# Designing an antibody Fv against a Tat pathway signal protein

The site on this Tat pathway signal protein from Alphaproteobacteria poses a problem of mixed chemistry. Its strands place arginines and acidic residues among small and branched hydrophobic ones, so a binder has to cover nonpolar surface while accommodating charges of both signs.

Target: MSVAAVVALLLPQAVRAQDAPSLTLELNKLEPVAAANGAGPGCRAYLVANDPEGGPKLDALRLDLVLFGTDGVIARRIALDVGPVSPGRTQVRPFELRDVACDSLGQILVNDALICKAGGADQTDCLDRVKTTSRVSTKLVR

Starting Fv: VH: EVQLVESGAEVKKPGSSVKVSCKASGGSFRNSIFTWVRQAPGQGLEWVGGFDVLFDIANYAQKFQGRVTITADESTSTAYMELTSLTSEDTAVYYCARSSVHDIFPLDPWGQGTLVTVSS VL: DIQLTQSPSSLSASVGDRVTITCQASQDISFYLNWYQQKPGKAPNLLIYDASNLHTGVPSRFRGSGSGTDFTFTISSLQPEDIATYYCQQTQSKPWTFGQGTRLEIK

Predicted starting complex, target first:
């Protein structure tokens, strides 16, 4: 094996190591909530936030979420407080969707970061570091 | 049910300052965003700024940056807006309004408004 | 800043009439538009949020529609208590801006 082949293997790994860790958001569970107090039936969503090691503490994160129905017509805008999240931690953030049946939710769009503070300072690129997944049929997208 | 009661009308001289209070009752004060909107006589509505109580964060319209300070006191359930270096262009009714941290975009309820008159 | 232009600036209508007010945004604001009613001498009240959602307790004669740059507010059958000025408001980006208002009177 030539010395050039060893150098090529090292270069690809060095390039991959330069990126800061990404915050991962997973739509983990949707749980029906029965109608109560004059409200129609609702849906409780469980969002799992994981901030891998290597970054500063996420002091505050508020996401602008847009909800779409399975028919693509129902639209609603909500805010979700995700933070604070420490590096190397996983946290569950439940949130409730009033008058929205769980099986009517087709997609949740992470549209913007309304508040993003890390290491005591405002950040402008928080969505660039957010990765989304879903364990349910409802999509979680960026 | 949340109710907002603002402080009384004020008459101010140019160059002075005014501090308007907005006392909230009902709901969770901590889980609130307070928004200040003004309306000059015969004119429309203008967003001044807001304060997120949960995160202790203020935002201001650029036009007011450097002259306005919006704060809240959780112990008295009262939001404040202070505007300095007043001119006659600042004569307006100043409204406070609330939103929940879970639904931050629609403004409901509103206070009754505070007339601030700036005259020489 | 996003400019909102309401039409008309004022109108008179009779009880029972259908009233239509439009709001045009200077750029795309998706569905991020609210409608408020301000009765004479009173604070504004929220009627409609996110273009088409009726706020709790608001009569069903009030409706909103639209997306992008063109939005419509409708009163299906005007009532005497609907004398007010109506404002649209965008929440796409700060500063939140309002339309100039539409003053509604009863003939």
């Amino acid at each position: 094996m030539s010395v050039a082949a060893v150098v090529a293997l090292l270069l690809p790994q060095a390039v991959r190591a330069q990126d800061a860790p990404s915050l991962t958001l997973e739509l983990n569970k949707l749980e029906p909530v029965a109608a109560a107090n004059g409200a129609g039936p609702g849906c409780r969503a469980y969002l799992v936030a994981n901030d891998p090691e290597g970054g500063p503490k996420l002091d505050a994160l508020r996401l602008d979420l847009v909800l779409f129905g399975t028919d693509g017509v129902i639209a609603r805008r909500i805010a979700l407080d995700v933070g604070p999240v420490s590096p190397g931690r996983t946290q569950v953030r439940p949130f409730e969707l009033r008058d929205v049946a769980c099986d009517s939710l087709g997609q949740i769009l992470v549209n913007d970061a309304l508040i993003c503070k890390a290491g005591g300072a405002d950040q402008t690129d928080c969505l660039d570091r957010v990765k989304t997944t879903s364990r349910v049929s409802t999509k979680l997208v960026r | 049910e949340v109710q907002l009661v603002e402080s009384g009308a004020e008459v101010k001289k140019p160059g002075s300052s005014v501090k308007v209070s907005c006392k909230a009752s009902g709901g969770s004060f901590r889980n609130s965003i307070f928004t200040w909107v003004r309306q000059a006589p015969g004119q429309g509505l203008e967003w001044v700024g807001g304060f997120d109580v949960l995160f202790d964060i203020a935002n201001y319209a650029q036009k007011f940056q450097g002259r306005v300070t919006i704060t809240a006191d959780e112990s008295t359930s009262t939001a404040y807006m202070e505007l300095t270096s007043l001119t006659s262009e600042d004569t307006a009714v100043y409204y406070c309004a609330r939103s929940s941290v879970h639904d931050i975009f629609p403004l409901d309820p509103w206070g009754q408004g505070t007339l601030v008159t700036v005259s020489s | 800043d996003i400019q909102l232009t309401q039409s008309p600036s004022s109108l008179s209508a009779s009880v029972g009439d259908r009233v239509t007010i439009t709001c045009q945004a200077s750029q795309d604001i998706s569905f991020y538009l609210n409608w408020y009613q301000q009765k004479p001498g009173k604070a504004p009240n929220l009627l409609i949020y996110d273009a088409s959602n009726l706020h709790t307790g608001v009569p069903s004669r009030f409706r909103g529609s639209g997306s992008g740059t063109d939005f419509t507010f409708t009163i299906s059958s005007l009532q005497p208590e609907d004398i007010a000025t109506y404002y649209c408001q965008q929440t796409q980006s700060k500063p939140w801006t309002f339309g100039q208002g539409t003053r509604l009177e009863i003939k």

All structures and effects described here come from prediction, and real binding may differ. Numbering is sequential along each chain. Binder residues are marked VH or VL, and all others belong to the target. Each variant is compared with the parent sequence, meaning the best design so far. The starting Fv has no reliable modelled pose.

## VH L54K

Predicted binding is stronger with L54K. The complex is poorly defined with leucine at this CDR-H2 position, whereas VH Lys54 forms a salt bridge with Asp81. The charge pair plausibly helps fix the Fv in place, and the mutation is kept.

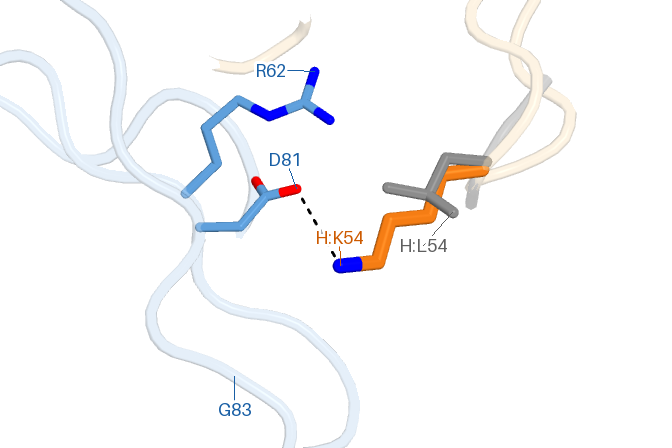
VH L54K near Arg62 and Asp81, with the old side chain gray, the new one orange and target residues blue. Here and below, any dashes link polar atoms that lie close in one sampled model; some don't hold up in repeat predictions, and the text doesn't count them.

## VH F105L

F105L is predicted to be deleterious. VH Phe105 in CDR-H3 lies against Arg77, but with leucine the model cannot place the Fv reliably. A flat aromatic ring probably suits the arginine better than a branched side chain does.

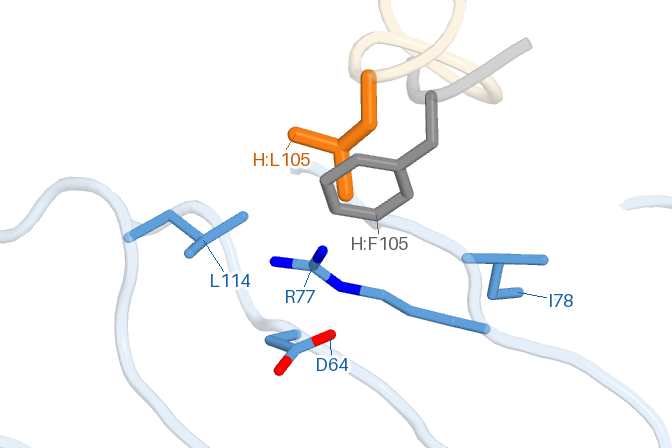
VH F105L with Asp64, Arg77, Ile78 and Leu114.

## VH F55R

Predicted affinity decreases with F55R. VH Phe55 in CDR-H2 covers Ala60, Arg62, Asp81 and Ile115, and with arginine the pose becomes uncertain. Losing the ring and bringing a positive charge near Arg62 may both contribute.

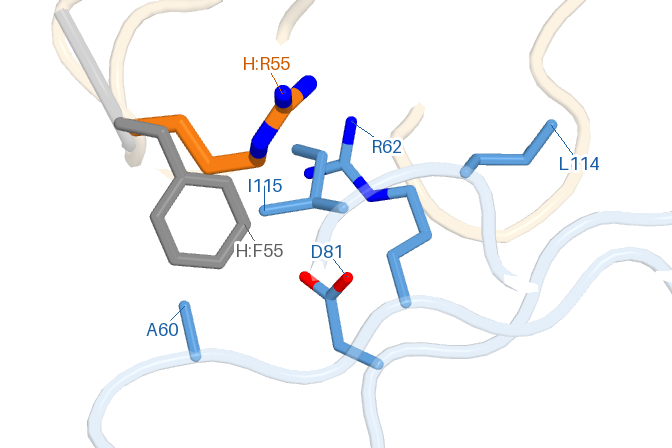
VH F55R laid onto the parent's pose, with Ala60, Arg62, Asp81 and Ile115.

## VH I57Y

I57Y is predicted to be neutral, so the parent sequence stays. VH Ile57 only grazes Ile115, and tyrosine finds no lasting partner, which suggests that this CDR-H2 position contributes little.

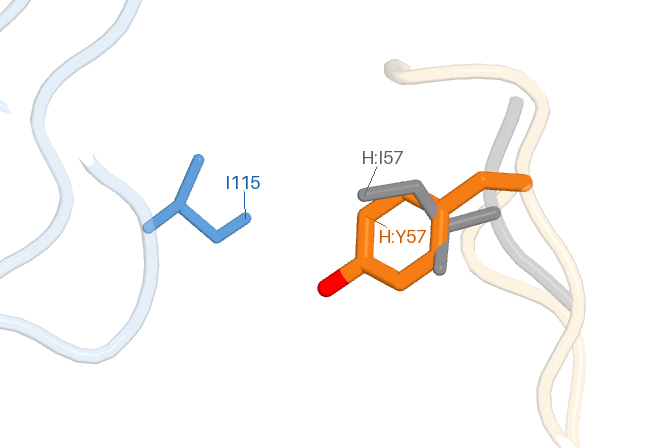
VH I57Y beside Ile115.

## VH P106Q

With P106Q, predicted binding is much stronger, and the mutation is carried forward. Contacts do not explain the gain: VH Pro106 merely brushes Arg98, and glutamine makes no consistent target contact. Removing proline's backbone constraint may let CDR-H3 adopt a more suitable shape.

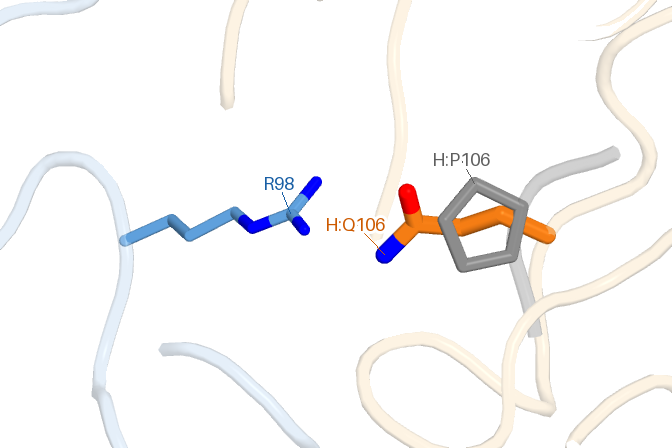
VH P106Q near Arg98.

## VH F55V

F55V weakens predicted binding. Valine retains the contact with Ile115 but gives up Ala60, Arg62 and Asp81, although VH Lys54 gains some packing against Asp81. Valine is hydrophobic, but apparently too small to span the patch that phenylalanine covers.

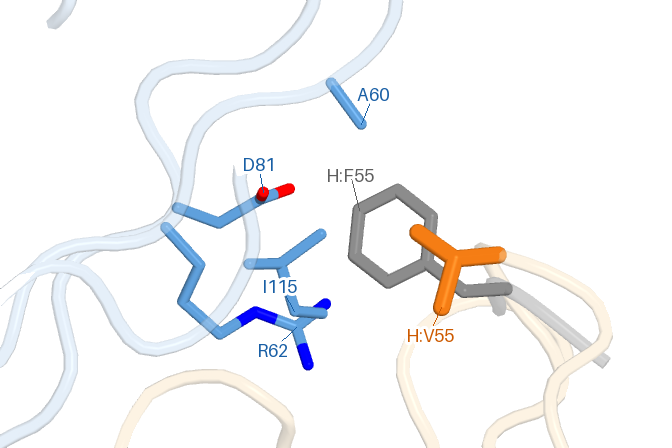
VH F55V with Ala60, Arg62, Asp81 and Ile115.

## VL F31W

Predicted affinity decreases sharply with F31W. VL Phe31 in CDR-L1 touches Val66 and the stretch from Ile74 to Arg77, while tryptophan reaches only Val66. The hydrogen bond from VL Tyr32 to Asn111 and the packing of VL Asp50 against Arg77 also disappear, suggesting that the larger ring displaces its neighbours.

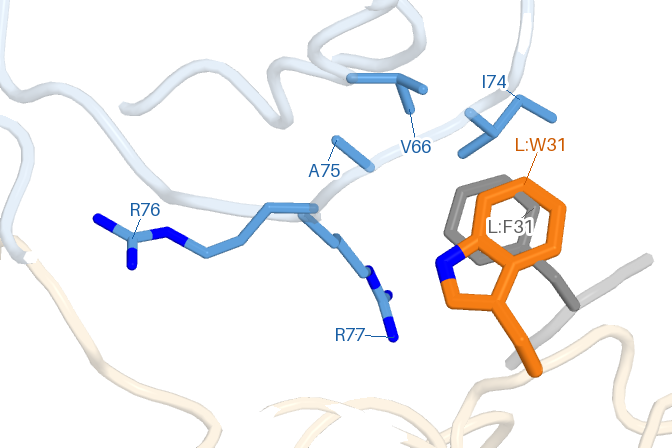
VL F31W with Val66, Ile74, Ala75, Arg76 and Arg77.

## VL Y32L

Y32L gives weaker predicted binding. Leucine still meets Arg77 but cannot make tyrosine's hydrogen bond to Asn111. VL Asp50 also loses its packing against Arg77, while VH Ile57 settles against Ile115. The cost could come from losing the hydroxyl, the ring or both.

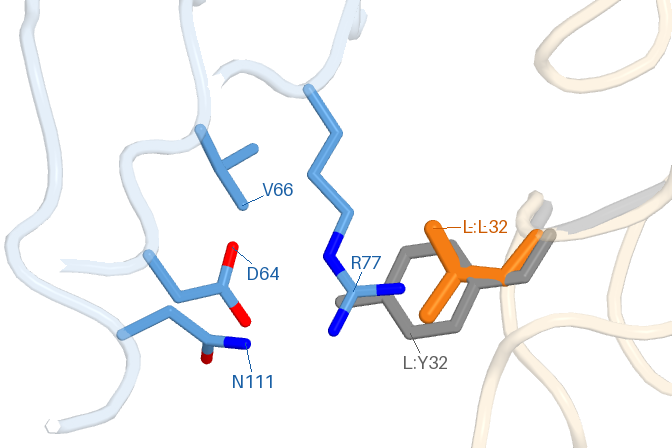
VL Y32L with Val66, Arg77 and Asn111.

## VL F31G

F31G is predicted to be strongly deleterious. Glycine removes the ring that rests on Val66 and Ile74 through Arg77, and no dependable pose remains. Taken with the tryptophan result, this suggests a space closely matched to phenylalanine.

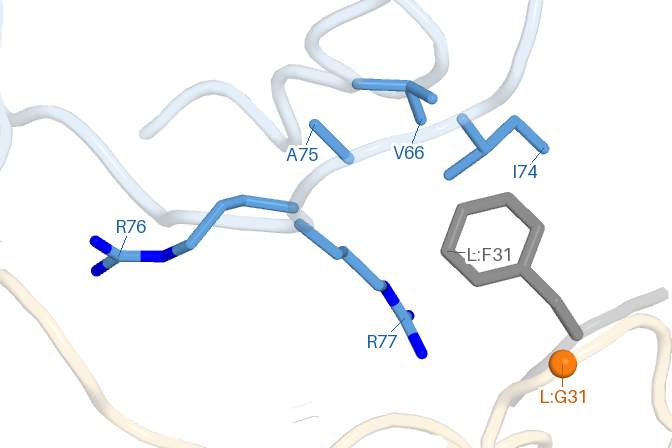
VL F31G with Val66, Ile74, Ala75, Arg76 and Arg77.

## VH D103R, VH I104L and VL N53R

Together these mutations make predicted binding much weaker. VH Asp103 lightly touches Arg76 and Ile78, whereas its arginine replacement sits near Arg98. VL Arg53 keeps asparagine's hydrogen bond to the Ala75 backbone but approaches Arg76. VH Leu104 preserves the Ala79 contact.

VL Tyr49 and VL Asp50 lose their packing against the target's arginines, despite added contacts from VH Ile57 and VH Val101. Repulsion between positive charges is a likely cause, though no single mutation can be blamed.

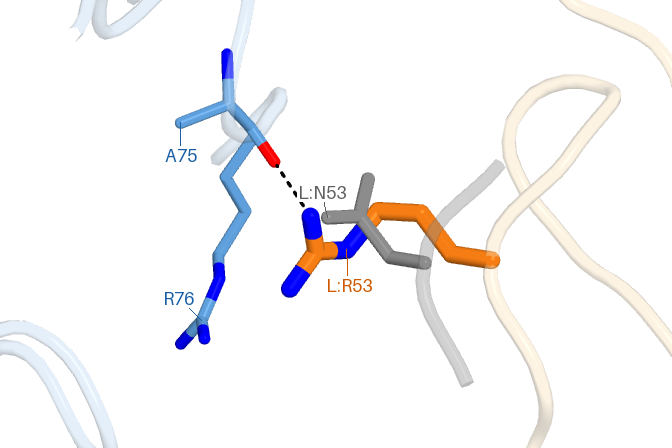
VL N53R beside Ala75 and Arg76.

## VL D50F

Predicted affinity falls steeply with D50F. VL Asp50 in CDR-L2 nestles against Arg76 and Arg77 and hydrogen bonds to the Arg77 backbone. Phenylalanine leaves the pose unresolved, probably because its bulky ring can supply neither that bond nor a complementary charge.

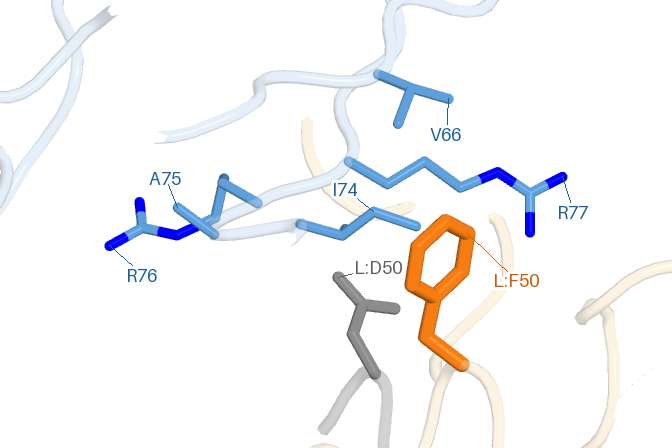
VL D50F with Ala75, Arg76 and Arg77.

## VH H102M

H102M is predicted to be beneficial and joins the parent sequence. VH His102 makes only glancing contact with Ile78 and Ala79. Methionine lies against Ile78, Phe95 and Glu96, and its backbone hydrogen bonds to that of Ala79. The flexible, nonpolar side chain seems to let CDR-H3 sit closer to the strand, outweighing a lost hydrogen bond from VL Thr91 to Arg77.

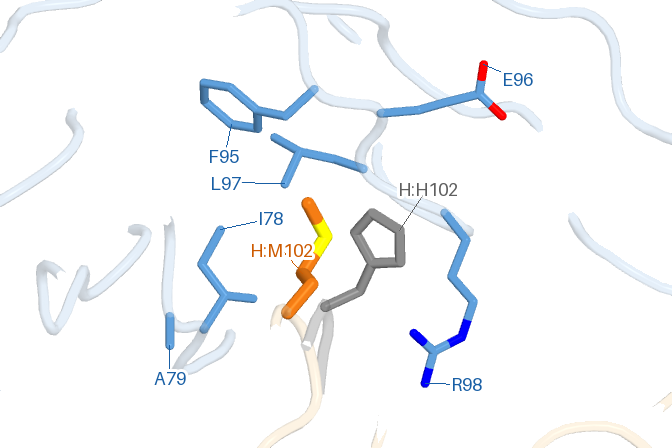
VH H102M with Ile78, Ala79, Phe95 and Glu96.

## VH F55Y, VH F105L and VL F31E

This combination greatly decreases predicted affinity, and the model no longer settles on a pose. It alters three contacting rings: VH Phe55 on the patch around Arg62, VH Phe105 on Arg77 and Leu114, and VL Phe31 on Val66, Ile74, Arg76 and Arg77. F105L is already unfavorable alone in an earlier parent, so the separate effects of tyrosine and glutamate remain unknown.

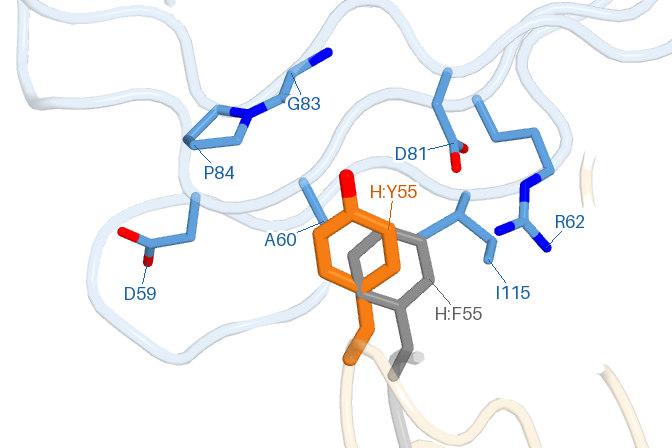
VH F55Y with Ala60, Arg62, Asp81 and Ile115.

## VH V101I

Predicted binding is essentially unchanged by V101I, which is not kept. Both side chains rest against Arg62, and isoleucine's extra carbon finds no new partner.

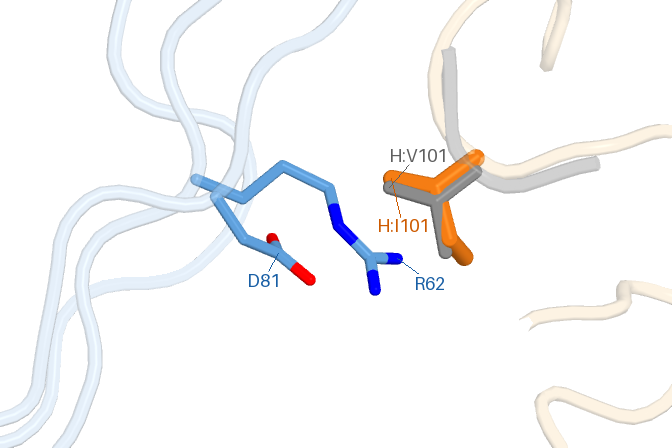
VH V101I near Arg62 and Asp81.

## VH F55L, VH D103S and VL Y32L

These mutations are jointly predicted to be highly deleterious. VH Leu55, like valine, retains only Ile115. VH Ser103 gives up the salt bridges that aspartate makes with Arg76 and Arg98 in this parent, and VL Leu32 keeps Arg77 but loses Asn111.

VH Val101 also leaves Arg62, and VL Asp50 stops packing against Arg77. New contacts from VH Ile57 to Ile115 and Lys117 evidently do not compensate for losses across both chains.

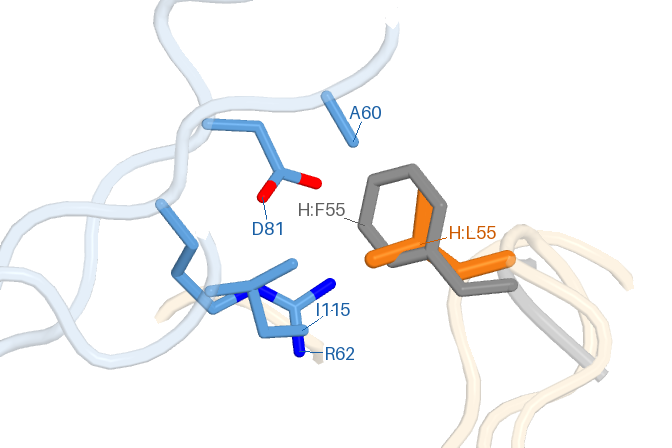
VH F55L with Ala60, Arg62, Asp81 and Ile115.

## VH D103E, VH I104M and VL Y32F

Predicted affinity increases, and all three mutations are carried forward. VH Met104 adds Leu114 to isoleucine's contacts with Arg62 and Ala79. VL Phe32 gives up the Asn111 hydrogen bond but keeps Arg77 and gains Val66. VH Glu103 only skims Arg76, without either of aspartate's salt bridges. Elsewhere, VH Phe105 reaches Ile78 and VL Thr91 regains its hydrogen bond to Arg77.

Broader nonpolar packing may outweigh the lost polar contacts, although the credit cannot be divided among the mutations. The result also suggests that the earlier Y32L suffers more from losing the ring than the hydroxyl.

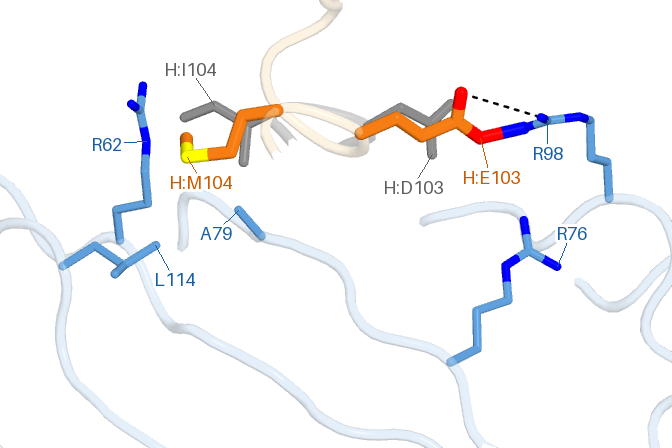
VH I104M and VH D103E with Arg62, Arg76, Ala79, Arg98 and Leu114.

## VH K54F, VH I57V and VL F32W

Predicted binding is weaker for this variant. VH Phe54 forfeits the Asp81 salt bridge, and VH Val57 loses a marginal touch on Ile115. VL Trp32 adds Ile74 to the Val66 and Arg77 contacts, but VL Phe31 trades Val66 and Ala75 for Ile74, and VH Phe105 leaves Ile78. Both the missing charge pair and crowding in CDR-L1 could contribute.

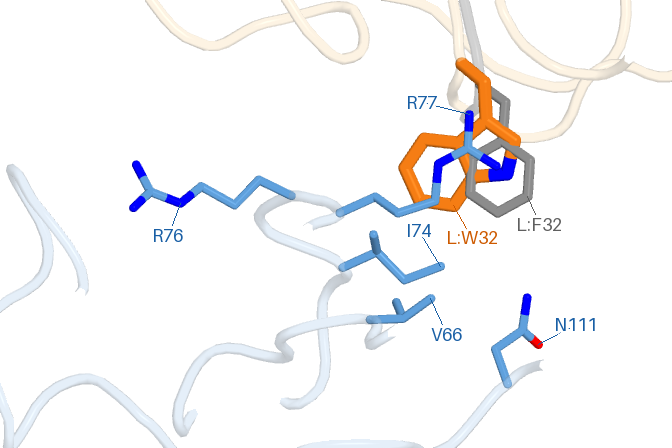
VL F32W with Val66, Ile74, Arg76 and Arg77.

## What the predictions favor at this site

The best design carries VH L54K, H102M, D103E, I104M and P106Q, together with VL Y32F. Its modelled interface is well defined, and its predicted binding is much stronger than that of the starting Fv.

Final Fv: VH: EVQLVESGAEVKKPGSSVKVSCKASGGSFRNSIFTWVRQAPGQGLEWVGGFDVKFDIANYAQKFQGRVTITADESTSTAYMELTSLTSEDTAVYYCARSSVMEMFQLDPWGQGTLVTVSS VL: DIQLTQSPSSLSASVGDRVTITCQASQDISFFLNWYQQKPGKAPNLLIYDASNLHTGVPSRFRGSGSGTDFTFTISSLQPEDIATYYCQQTQSKPWTFGQGTRLEIK

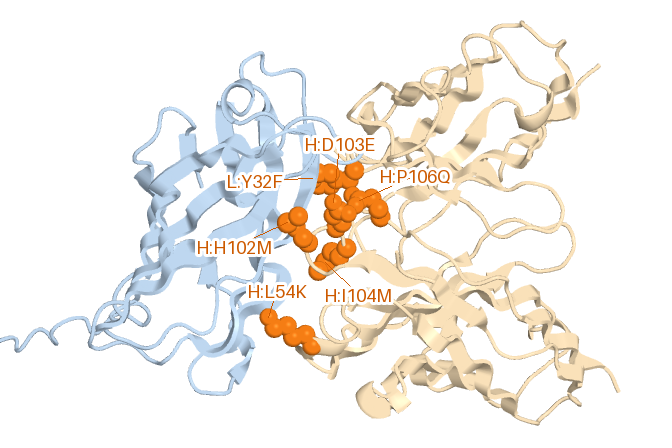
The final complex, with the target pale blue, the binder pale orange and side chains that differ from the start as orange spheres.

The predictions favor aromatic rings over the site's arginines and their hydrophobic neighbours. These are VH Phe55 on Ala60, Arg62 and Ile115, VH Phe105 on Arg77 and Ile78, and VL Phe31 and VL Phe32 around Val66, Arg76 and Arg77. Flexible nonpolar side chains suit the middle of CDR-H3, where VH Met102 meets Ile78 and VH Met104 spans Arg62, Ala79 and Leu114. Glutamine is preferred to proline at VH 106, despite making no steady contact.

Polar groups appear most useful where they have a specific partner. VH Lys54 pairs with Asp81, and VH Asp52 with Arg62. VL Asp50 and VL Asn53 hydrogen bond to the backbone of Arg77 and Ala75 respectively, while VL Thr91 also engages Arg77.

The predictions argue against shrinking the contacting rings, enlarging VL Phe31 or putting a bulky hydrophobe at VL 50. Added positive charge near Arg62, Arg76 or Arg98 also looks unfavorable, though the evidence for the last two comes only from combined mutations.